Scientist: How does a nanobody grip a mostly helical surface where acidic side chains sit right beside greasy and aromatic ones? That is the problem posed by this site on the MmcQ-like protein from Lactococcus.

The target sequence is: MIALIFEKNGQLMIDLKLKPEHGDEVRIYDGVFPGYHMNKTHWNTVVVNNTNLPYDGLIKMIEESNMLTTK

The starting nanobody is: EVQLVESGGGLVEAGGSLRLSCVASGLTNRNIVMAWFRQVPGQEREFVSHIDKSFGIPYYADSVKGRFTISRDNAKNAMYLQMNELKPDDTAVYYCAAGPVRNARLGNIWSYAFWGQGTQVTVSS

Backbone model:
Amino acid sequence: MIALIFEKNGQLMIDLKLKPEHGDEVRIYDGVFPGYHMNKTHWNTVVVNNTNLPYDGLIKMIEESNMLTTK
Amino acid sequence: EVQLVESGGGLVEAGGSLRLSCVASGLTNRNIVMAWFRQVPGQEREFVSHIDKSFGIPYYADSVKGRFTISRDNAKNAMYLQMNELKPDDTAVYYCAAGPVRNARLGNIWSYAFWGQGTQVTVSS
């Protein structure tokens, strides 16, 4: 599973898998948290409509999640 | 021990350019955040720019977006700030800052345990 997309409290959220050290770095942005539904070591939640994470940063997270979750 | 050394400051006319450099030592085997801040005397240090190590994604304060470009060289533990279209309002001491990434917040000065001595940038009108 590359991504888990869900809604919480009217906000669109996406869970993405990263290497743990990459997750630590992206969580310095507002609206990026340890994974909500998944193990918190590798998974990260982005509040897509309420974050200062740059768009290119989100794209890189999706790319890495794809690499880590596909054969 | 951690050391941060800034260079590249100076006096420049409005509309001109400067390139700042920050070289870090003593950071081996650490997961750290690095950023540029600036300070006008009598004011709080303000966030300028950050570039993450993992993805190389730049982030800028609104006041410099489109004029400043940040980059880094992970092999040298170096961070660079290309400052174009400089304005008198950009006059400040520019600091390189670093700290542990865990629990850090991007624009929070208390997240950064290590600071350089600063380099003066003066933009004349």
């Amino acid at each position: 599973m590359i991504a888990l997309i869900f809604e919480k409290n009217g906000q669109l959220m996406i869970d993405l898998k990263l290497k743990p050290e990459h997750g630590d770095e992206v969580r310095i942005y507002d609206g990026v948290f340890p994974g909500y539904h998944m193990n918190k070591t590798h998974w990260n939640t982005v509040v897509v409509n309420n974050t200062n994470l740059p768009y290119d940063g989100l794209i890189k997270m999706i790319e890495e999640s794809n690499m880590l979750t596909t054969k | 021990e951690v050391q941060l050394v800034e260079s590249g400051g100076g006096l420049v006319e409005a509309g001109g350019s400067l390139r700042l450099s920050c070289v870090a030592s003593g950071l081996t085997n650490r997961n750290i955040v690095m950023a540029w801040f600036r300070q006008v005397p009598g004011q709080e240090r303000e966030f300028v720019s950050h570039i993450d190590k993992s993805f190389g994604i730049p982030y800028y304060a609104d006041s410099v977006k489109g004029r400043f470009t940040i980059s880094r060289d992970n092999a040298k533990n170096a961070m660079y700030l290309q400052m174009n279209e400089l304005k008198p309002d950009d006059t400040a001491v520019y600091y390189c800052a670093a700290g542990p990434v865990r629990n850090a917040r991007l624009g929070n000065i208390w997240s950064y345990a290590f600071w350089g001595q600063g380099t003066q940038v003066t933009v004349s009108s």

Colleague: It has to cover the nonpolar patches without leaving charged groups short of partners. The structures and outcomes I describe are all computed, and none has been checked by measurement. Numbering runs sequentially along each chain, with no antibody scheme, and each mutant is compared with the parent sequence, meaning the best design so far.

Scientist: Is Leu106Ala, in the binder's CDR3, predicted to make the association less stable?

Colleague: Yes, much less stable. Leu106 rests against the target's Ile28 and Tyr29 and makes a backbone-to-backbone hydrogen bond with Ile28. With alanine, the model finds no reliable placement for the binder, which suggests that this parent depends on the leucine's nonpolar bulk.

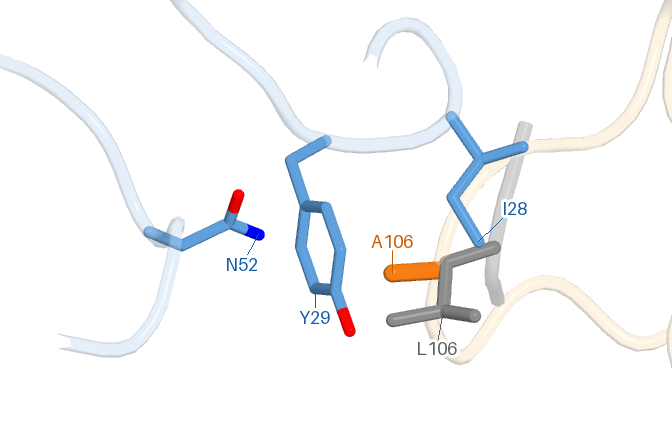
Leu106Ala beside target Ile28, Tyr29 and Asn52, with the old side chain gray, the new one orange and target residues blue. The close-ups each come from a single predicted structure, whose polar contacts are dashed; the text follows the consensus of the predictions, so the two can differ.

Scientist: Is Phe55Leu, in CDR2, a favourable change for modelled binding?

Colleague: No, unfavourable. The phenylalanine lies against the target's His22, Val26, Lys60 and Glu64, whereas leucine only grazes them. Binder Ile57 also loses its hold on target Asp56 and Lys60. The smaller side chain seems to fill this space less well here.

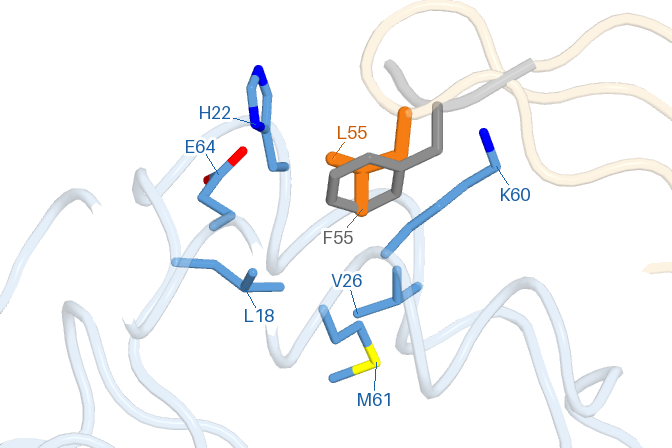
Phe55Leu with target His22, Val26, Lys60 and Glu64.

Scientist: Does Arg105Ser undermine what the parent sequence already does well?

Colleague: Yes, predicted binding weakens. This CDR3 arginine forms a salt bridge with the target's Asp30. Serine is short and uncharged and merely brushes Asp30 and Ile28, so the missing charge pair is the likely cost.

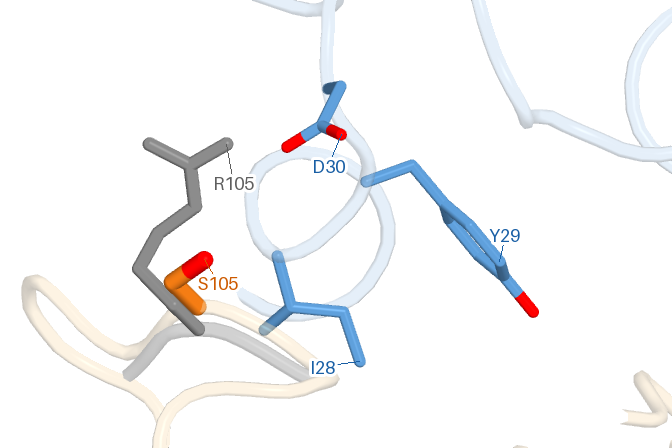
Arg105Ser with target Ile28, Tyr29 and Asp30.

Scientist: True or false: Val33Pro+Leu106Asp and the parent sequence are expected to bind about equally.

Colleague: False; the mutant is predicted to bind far worse, with no dependable docked arrangement. Val33, in CDR1, only skims the target's Ile28, but proline could distort the backbone, while aspartate puts a charge where leucine meets Ile28 and Tyr29. Either substitution could be responsible.

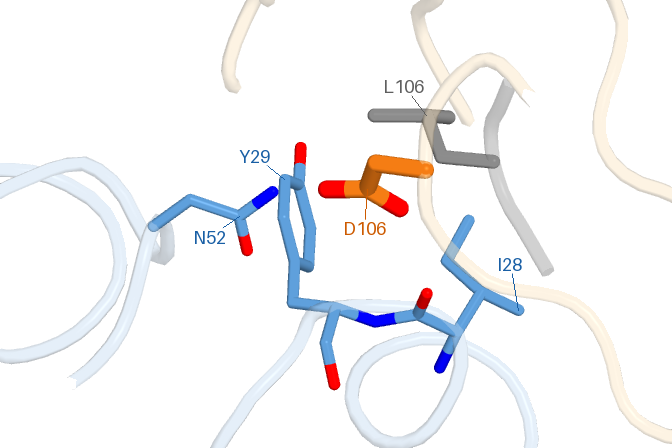
Leu106Asp laid onto the parent's pose, with target Ile28, Tyr29 and Asn52.

Scientist: Where does Ser54His+Pro58Thr fall in the predictions: stronger binder, weaker binder or no change?

Colleague: Stronger binder. Both substitutions are in CDR2. Histidine gives up serine's side-chain hydrogen bond to the target's Glu25 but lies against it, keeping the backbone bond and the contact with His22. Position 58 hardly reaches target Pro54 either way. Binder Phe55 gains contact with Leu18 and a backbone hydrogen bond to Lys60, while binder Ile57 leaves Asp56 and Lys60. The credit can't be divided, and both substitutions enter the parent sequence.

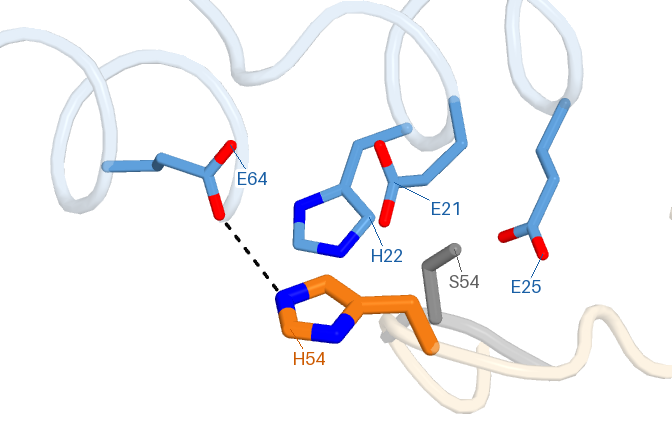
Ser54His with target Glu21, His22, Glu25 and Glu64.

Scientist: Does His54Ile make the modelled association less stable?

Colleague: Yes, by a wide margin. Histidine sits against the target's His22 and Glu25, and with isoleucine no convincing complex emerges. A branched, wholly nonpolar side chain probably fits these polar surroundings badly.

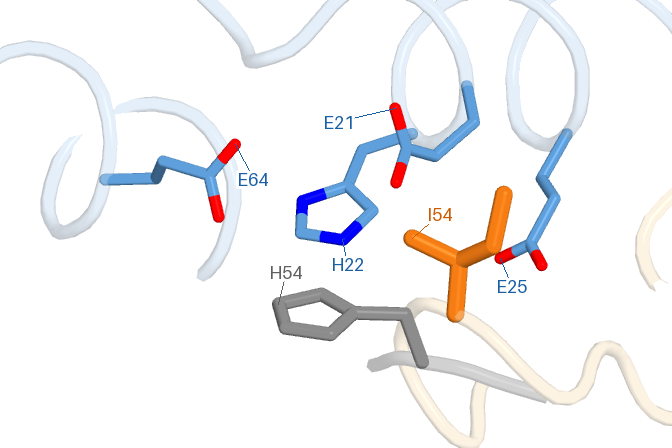
His54Ile laid onto the parent's pose, with target Glu21, His22, Glu25 and Glu64.

Scientist: Would Lys53Arg+Val101Thr be favourable for binding?

Colleague: Neutral, as predicted. In CDR2, arginine keeps the positive charge and makes a backbone hydrogen bond to the target's Glu25, which lysine only just reaches in this parent. In CDR3, threonine is close to valine in shape and meets the same Asp24 and Glu25. The parent stays as it is.

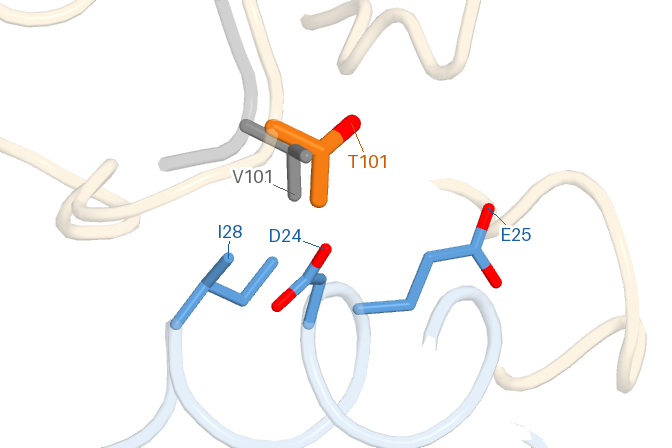
Val101Thr with target Asp24, Glu25 and Ile28.

Scientist: Does Tyr59Lys undermine the parent's modelled grip?

Colleague: Yes, it does. This tyrosine, by the end of CDR2, covers the target's Tyr29, Asn52 and Pro54. Lysine keeps Tyr29 and hydrogen-bonds to the Asn52 backbone, but loses Pro54. Binder Asp52 and His54 gain contact with Glu25 and Glu21 respectively, yet that apparently doesn't make up for a broad ring.

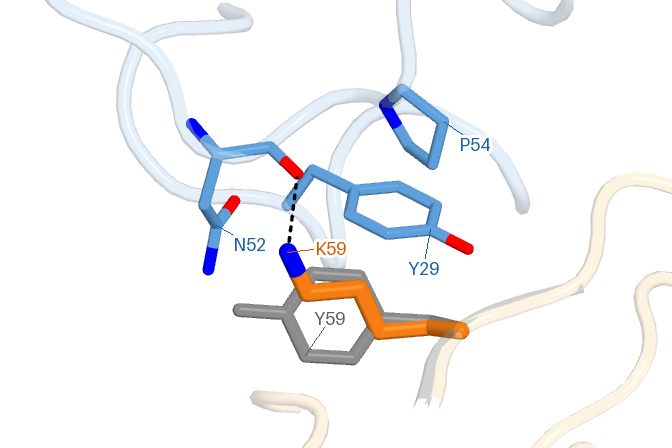
Tyr59Lys with target Tyr29, Asn52 and Pro54.

Scientist: True or false: His50Asp is predicted to bind about as well as the parent sequence.

Colleague: False; its predicted binding is far worse, and the model can't settle on a bound position. His50, in CDR2, leans on the target's Ile28. Aspartate plausibly removes that cover and brings a negative charge to a greasy spot on an already acidic face.

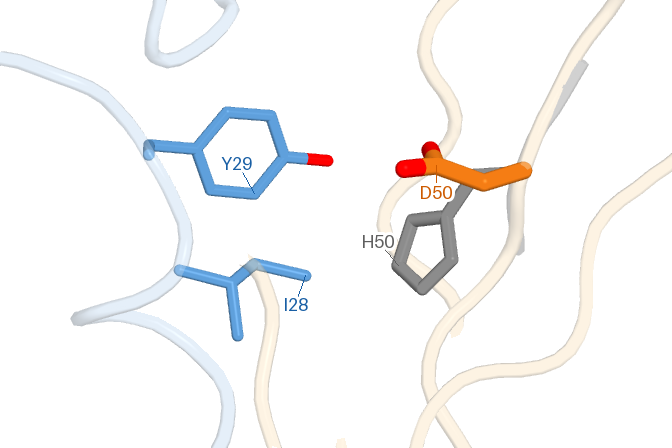
His50Asp laid onto the parent's pose, with target Ile28 and Tyr29.

Scientist: How would you sort Asp52Thr: stronger, weaker or no change?

Colleague: A stronger binder, by prediction. The binder's Asp52, in CDR2, sits close to the like charge of target Glu25. Threonine hydrogen-bonds to that glutamate and nestles against it, so a likely repulsion becomes an attraction. Binder His50 gains packing and a hydrogen bond with Tyr29, and Phe55 a backbone bond to Glu25, although Tyr59 slips off Tyr29 and Leu106 stops packing against Ile28. Thr52 joins the parent sequence.

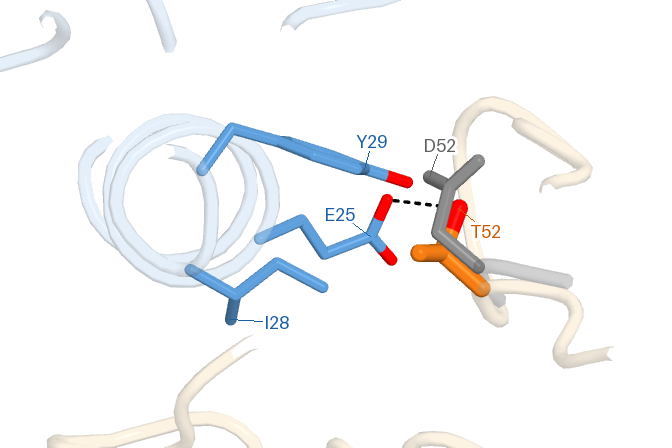
Asp52Thr with target Glu25, Ile28 and Tyr29.

Scientist: Is the association expected to be less stable with His54Gln?

Colleague: Yes, far less. Glutamine keeps the contacts with the target's Glu25 but loses His22. Despite some new packing elsewhere, binder Phe55 comes away from Leu18 and Val26, and Lys53 loses its backbone bond to Glu25. Polarity alone seems insufficient: serine and histidine both sit against His22, which may help position the loop.

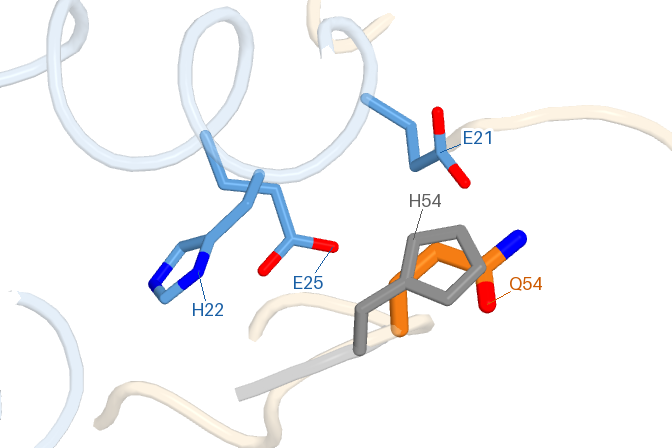
His54Gln with target Glu21, His22 and Glu25.

Scientist: Does Phe55Ser count as favourable for binding?

Colleague: No, the prediction is unfavourable. Serine keeps the target's His22 and the backbone bonds to Glu25 and Lys60, and adds its own hydrogen bond to Glu25. But the packing against Leu18, Val26, Lys60 and Glu64 goes. The new bond and small gains elsewhere seem a poor trade for nonpolar bulk.

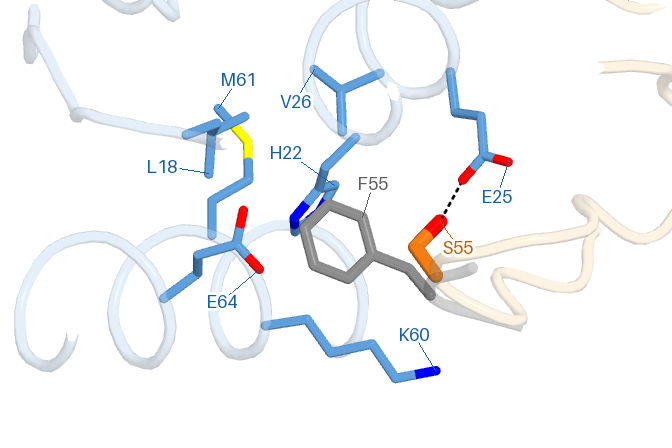
Phe55Ser with target Leu18, His22, Glu25, Val26, Lys60 and Glu64.

Scientist: Does Gly56Glu undermine what the parent sequence achieves?

Colleague: No, it keeps pace in predicted binding. This CDR2 glycine scarcely meets the target's Lys60. Glutamate could in principle pair with that lysine, but only grazes it and Glu25. Glycine stays.

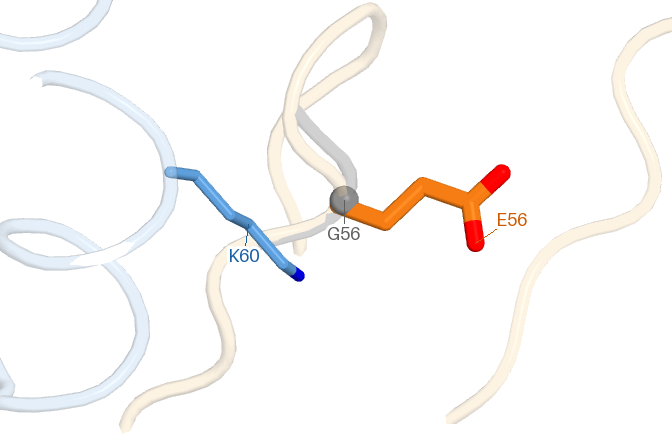
Gly56Glu with target Lys60.

Scientist: True or false: Val101Ala and the parent sequence bind about equally in the model.

Colleague: False; the mutant is predicted to bind better. Alanine still meets the target's Asp24 and Glu25, while binder Arg102 gains contact with Asp24 and Tyr59 returns to Tyr29. A smaller side chain may let CDR3 settle closer, which would also fit valine-sized threonine bringing no gain in the earlier pair. Ala101 is carried forward.

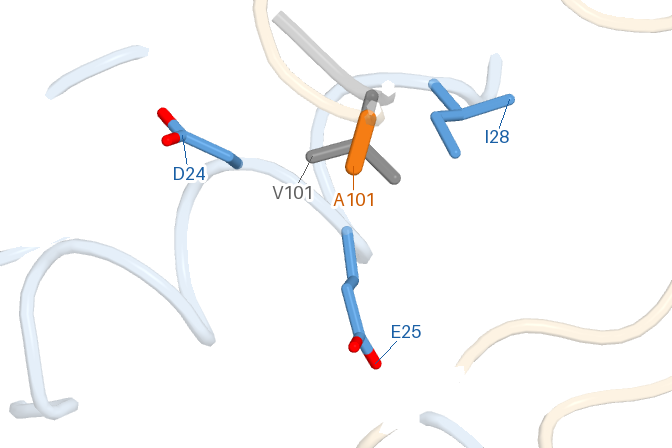
Val101Ala with target Asp24, Glu25 and Ile28.

Scientist: Which bin does Tyr59Phe+Ala101Lys go in: stronger, weaker or no change?

Colleague: Weaker predicted binder. Phenylalanine keeps the target's Pro54 but loses Tyr29. Lysine finds no lasting partner, even though alanine sits right against acidic Asp24 and Glu25. Some packing appears elsewhere, but binder Asn31 and His54 lose hydrogen bonds to Glu21, and Arg102 leaves Asp24. Neither substitution can be blamed alone.

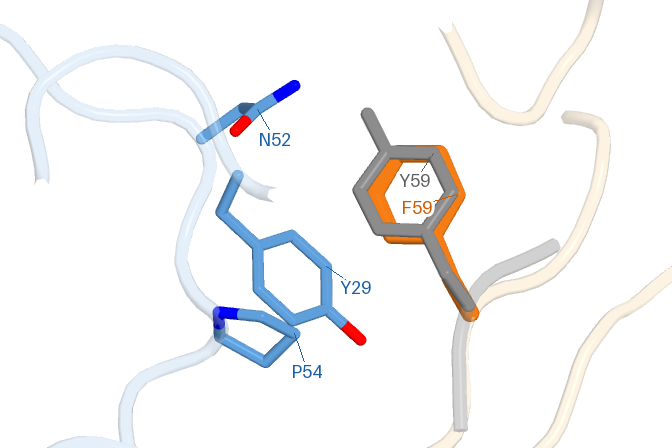
Tyr59Phe with target Tyr29, Asn52 and Pro54.

Scientist: Does Gly56Arg make the computed association less stable?

Colleague: No, stability is about the same. Glycine just brushes the target's Glu25, and arginine does little more with Glu25 and Lys60, though binder Asn31 gains contact with Glu21. Since neither charge makes a difference, position 56 appears peripheral. The parent is unchanged.

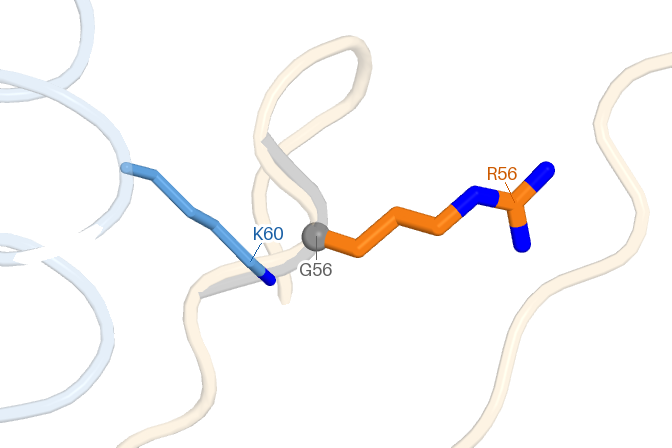
Gly56Arg with target Lys60.

Scientist: Is Phe55Leu+Leu106Ala a favourable change?

Colleague: It is predicted to be neutral, though each substitution hurt the starting design. Leu55 packs only against the target's His22, but keeps the backbone bond to Glu25, and both it and binder Gly56 gain backbone bonds to Lys60. Ala106 retains the Ile28 backbone bond and the Tyr29 contact, while binder His50 picks up Ile28. Perhaps the improved interface depends less on either large side chain. The pair isn't adopted.

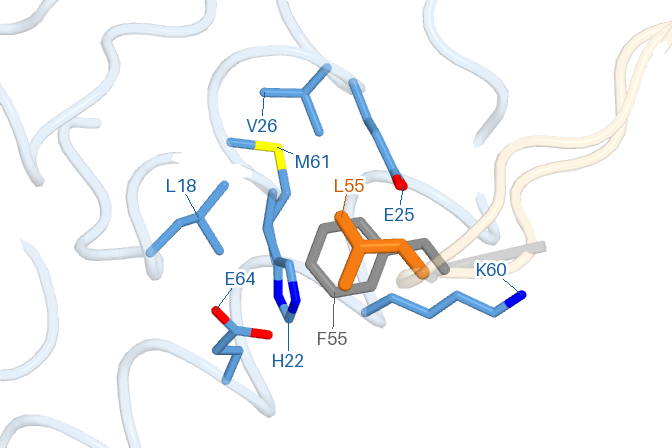
Phe55Leu with target Leu18, His22, Val26, Lys60 and Glu64.

Scientist: Does Thr28Gly+Phe55Leu undermine the parent's predicted binding?

Colleague: No, it keeps pace. Binder position 28, in CDR1, has no persistent target contact as either residue. Leu55 again loses packing while it and Gly56 gain backbone bonds to the target's Lys60, which may compensate. The parent sequence stands.

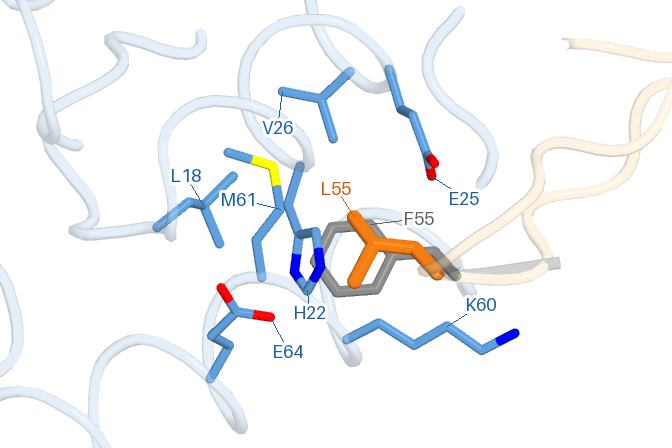
Phe55Leu with target Leu18, His22, Glu25, Val26 and Lys60.

Scientist: Which design comes out best overall?

Colleague: The one carrying Asp52Thr+Ser54His+Pro58Thr+Val101Ala. It is predicted to bind far better than the start, with a confidently modelled interface.

Its sequence is: EVQLVESGGGLVEAGGSLRLSCVASGLTNRNIVMAWFRQVPGQEREFVSHITKHFGITYYADSVKGRFTISRDNAKNAMYLQMNELKPDDTAVYYCAAGPARNARLGNIWSYAFWGQGTQVTVSS

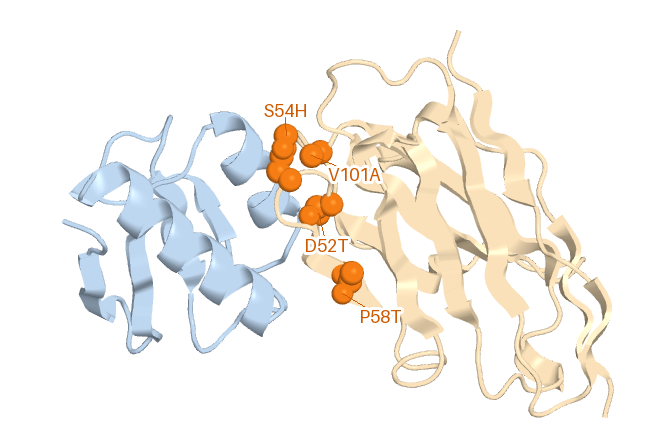
The whole final complex, with the target pale blue, the binder pale orange and side chains that differ from the start as orange spheres.

Scientist: So what does this target want from a binder?

Colleague: The predictions favour a CDR2 built around the target's Glu25, with backbone hydrogen bonds from binder positions 53 to 55 and a neutral hydrogen-bonding side chain, threonine, at 52. Histidine at 54 meets target Glu21, His22 and Glu25. Position 55 favours nonpolar bulk against Leu18 and Val26: phenylalanine, with leucine tolerated only in the improved design. Binder His50 and Tyr59 supply rings against target Tyr29, with Tyr59 also covering Pro54.

In CDR3, they favour a small residue at 101, arginine at 105 for target Asp30, and a nonpolar residue at 106, where the backbone pairs with Ile28 and leucine is the safer choice. They argue against aspartate at binder positions 50 and 52, isoleucine or glutamine at 54, serine at 55 or 105, and lysine at 59. Added charge at 56 is predicted to gain nothing, so even on this acidic face, a charge seems useful only where it reaches a partner.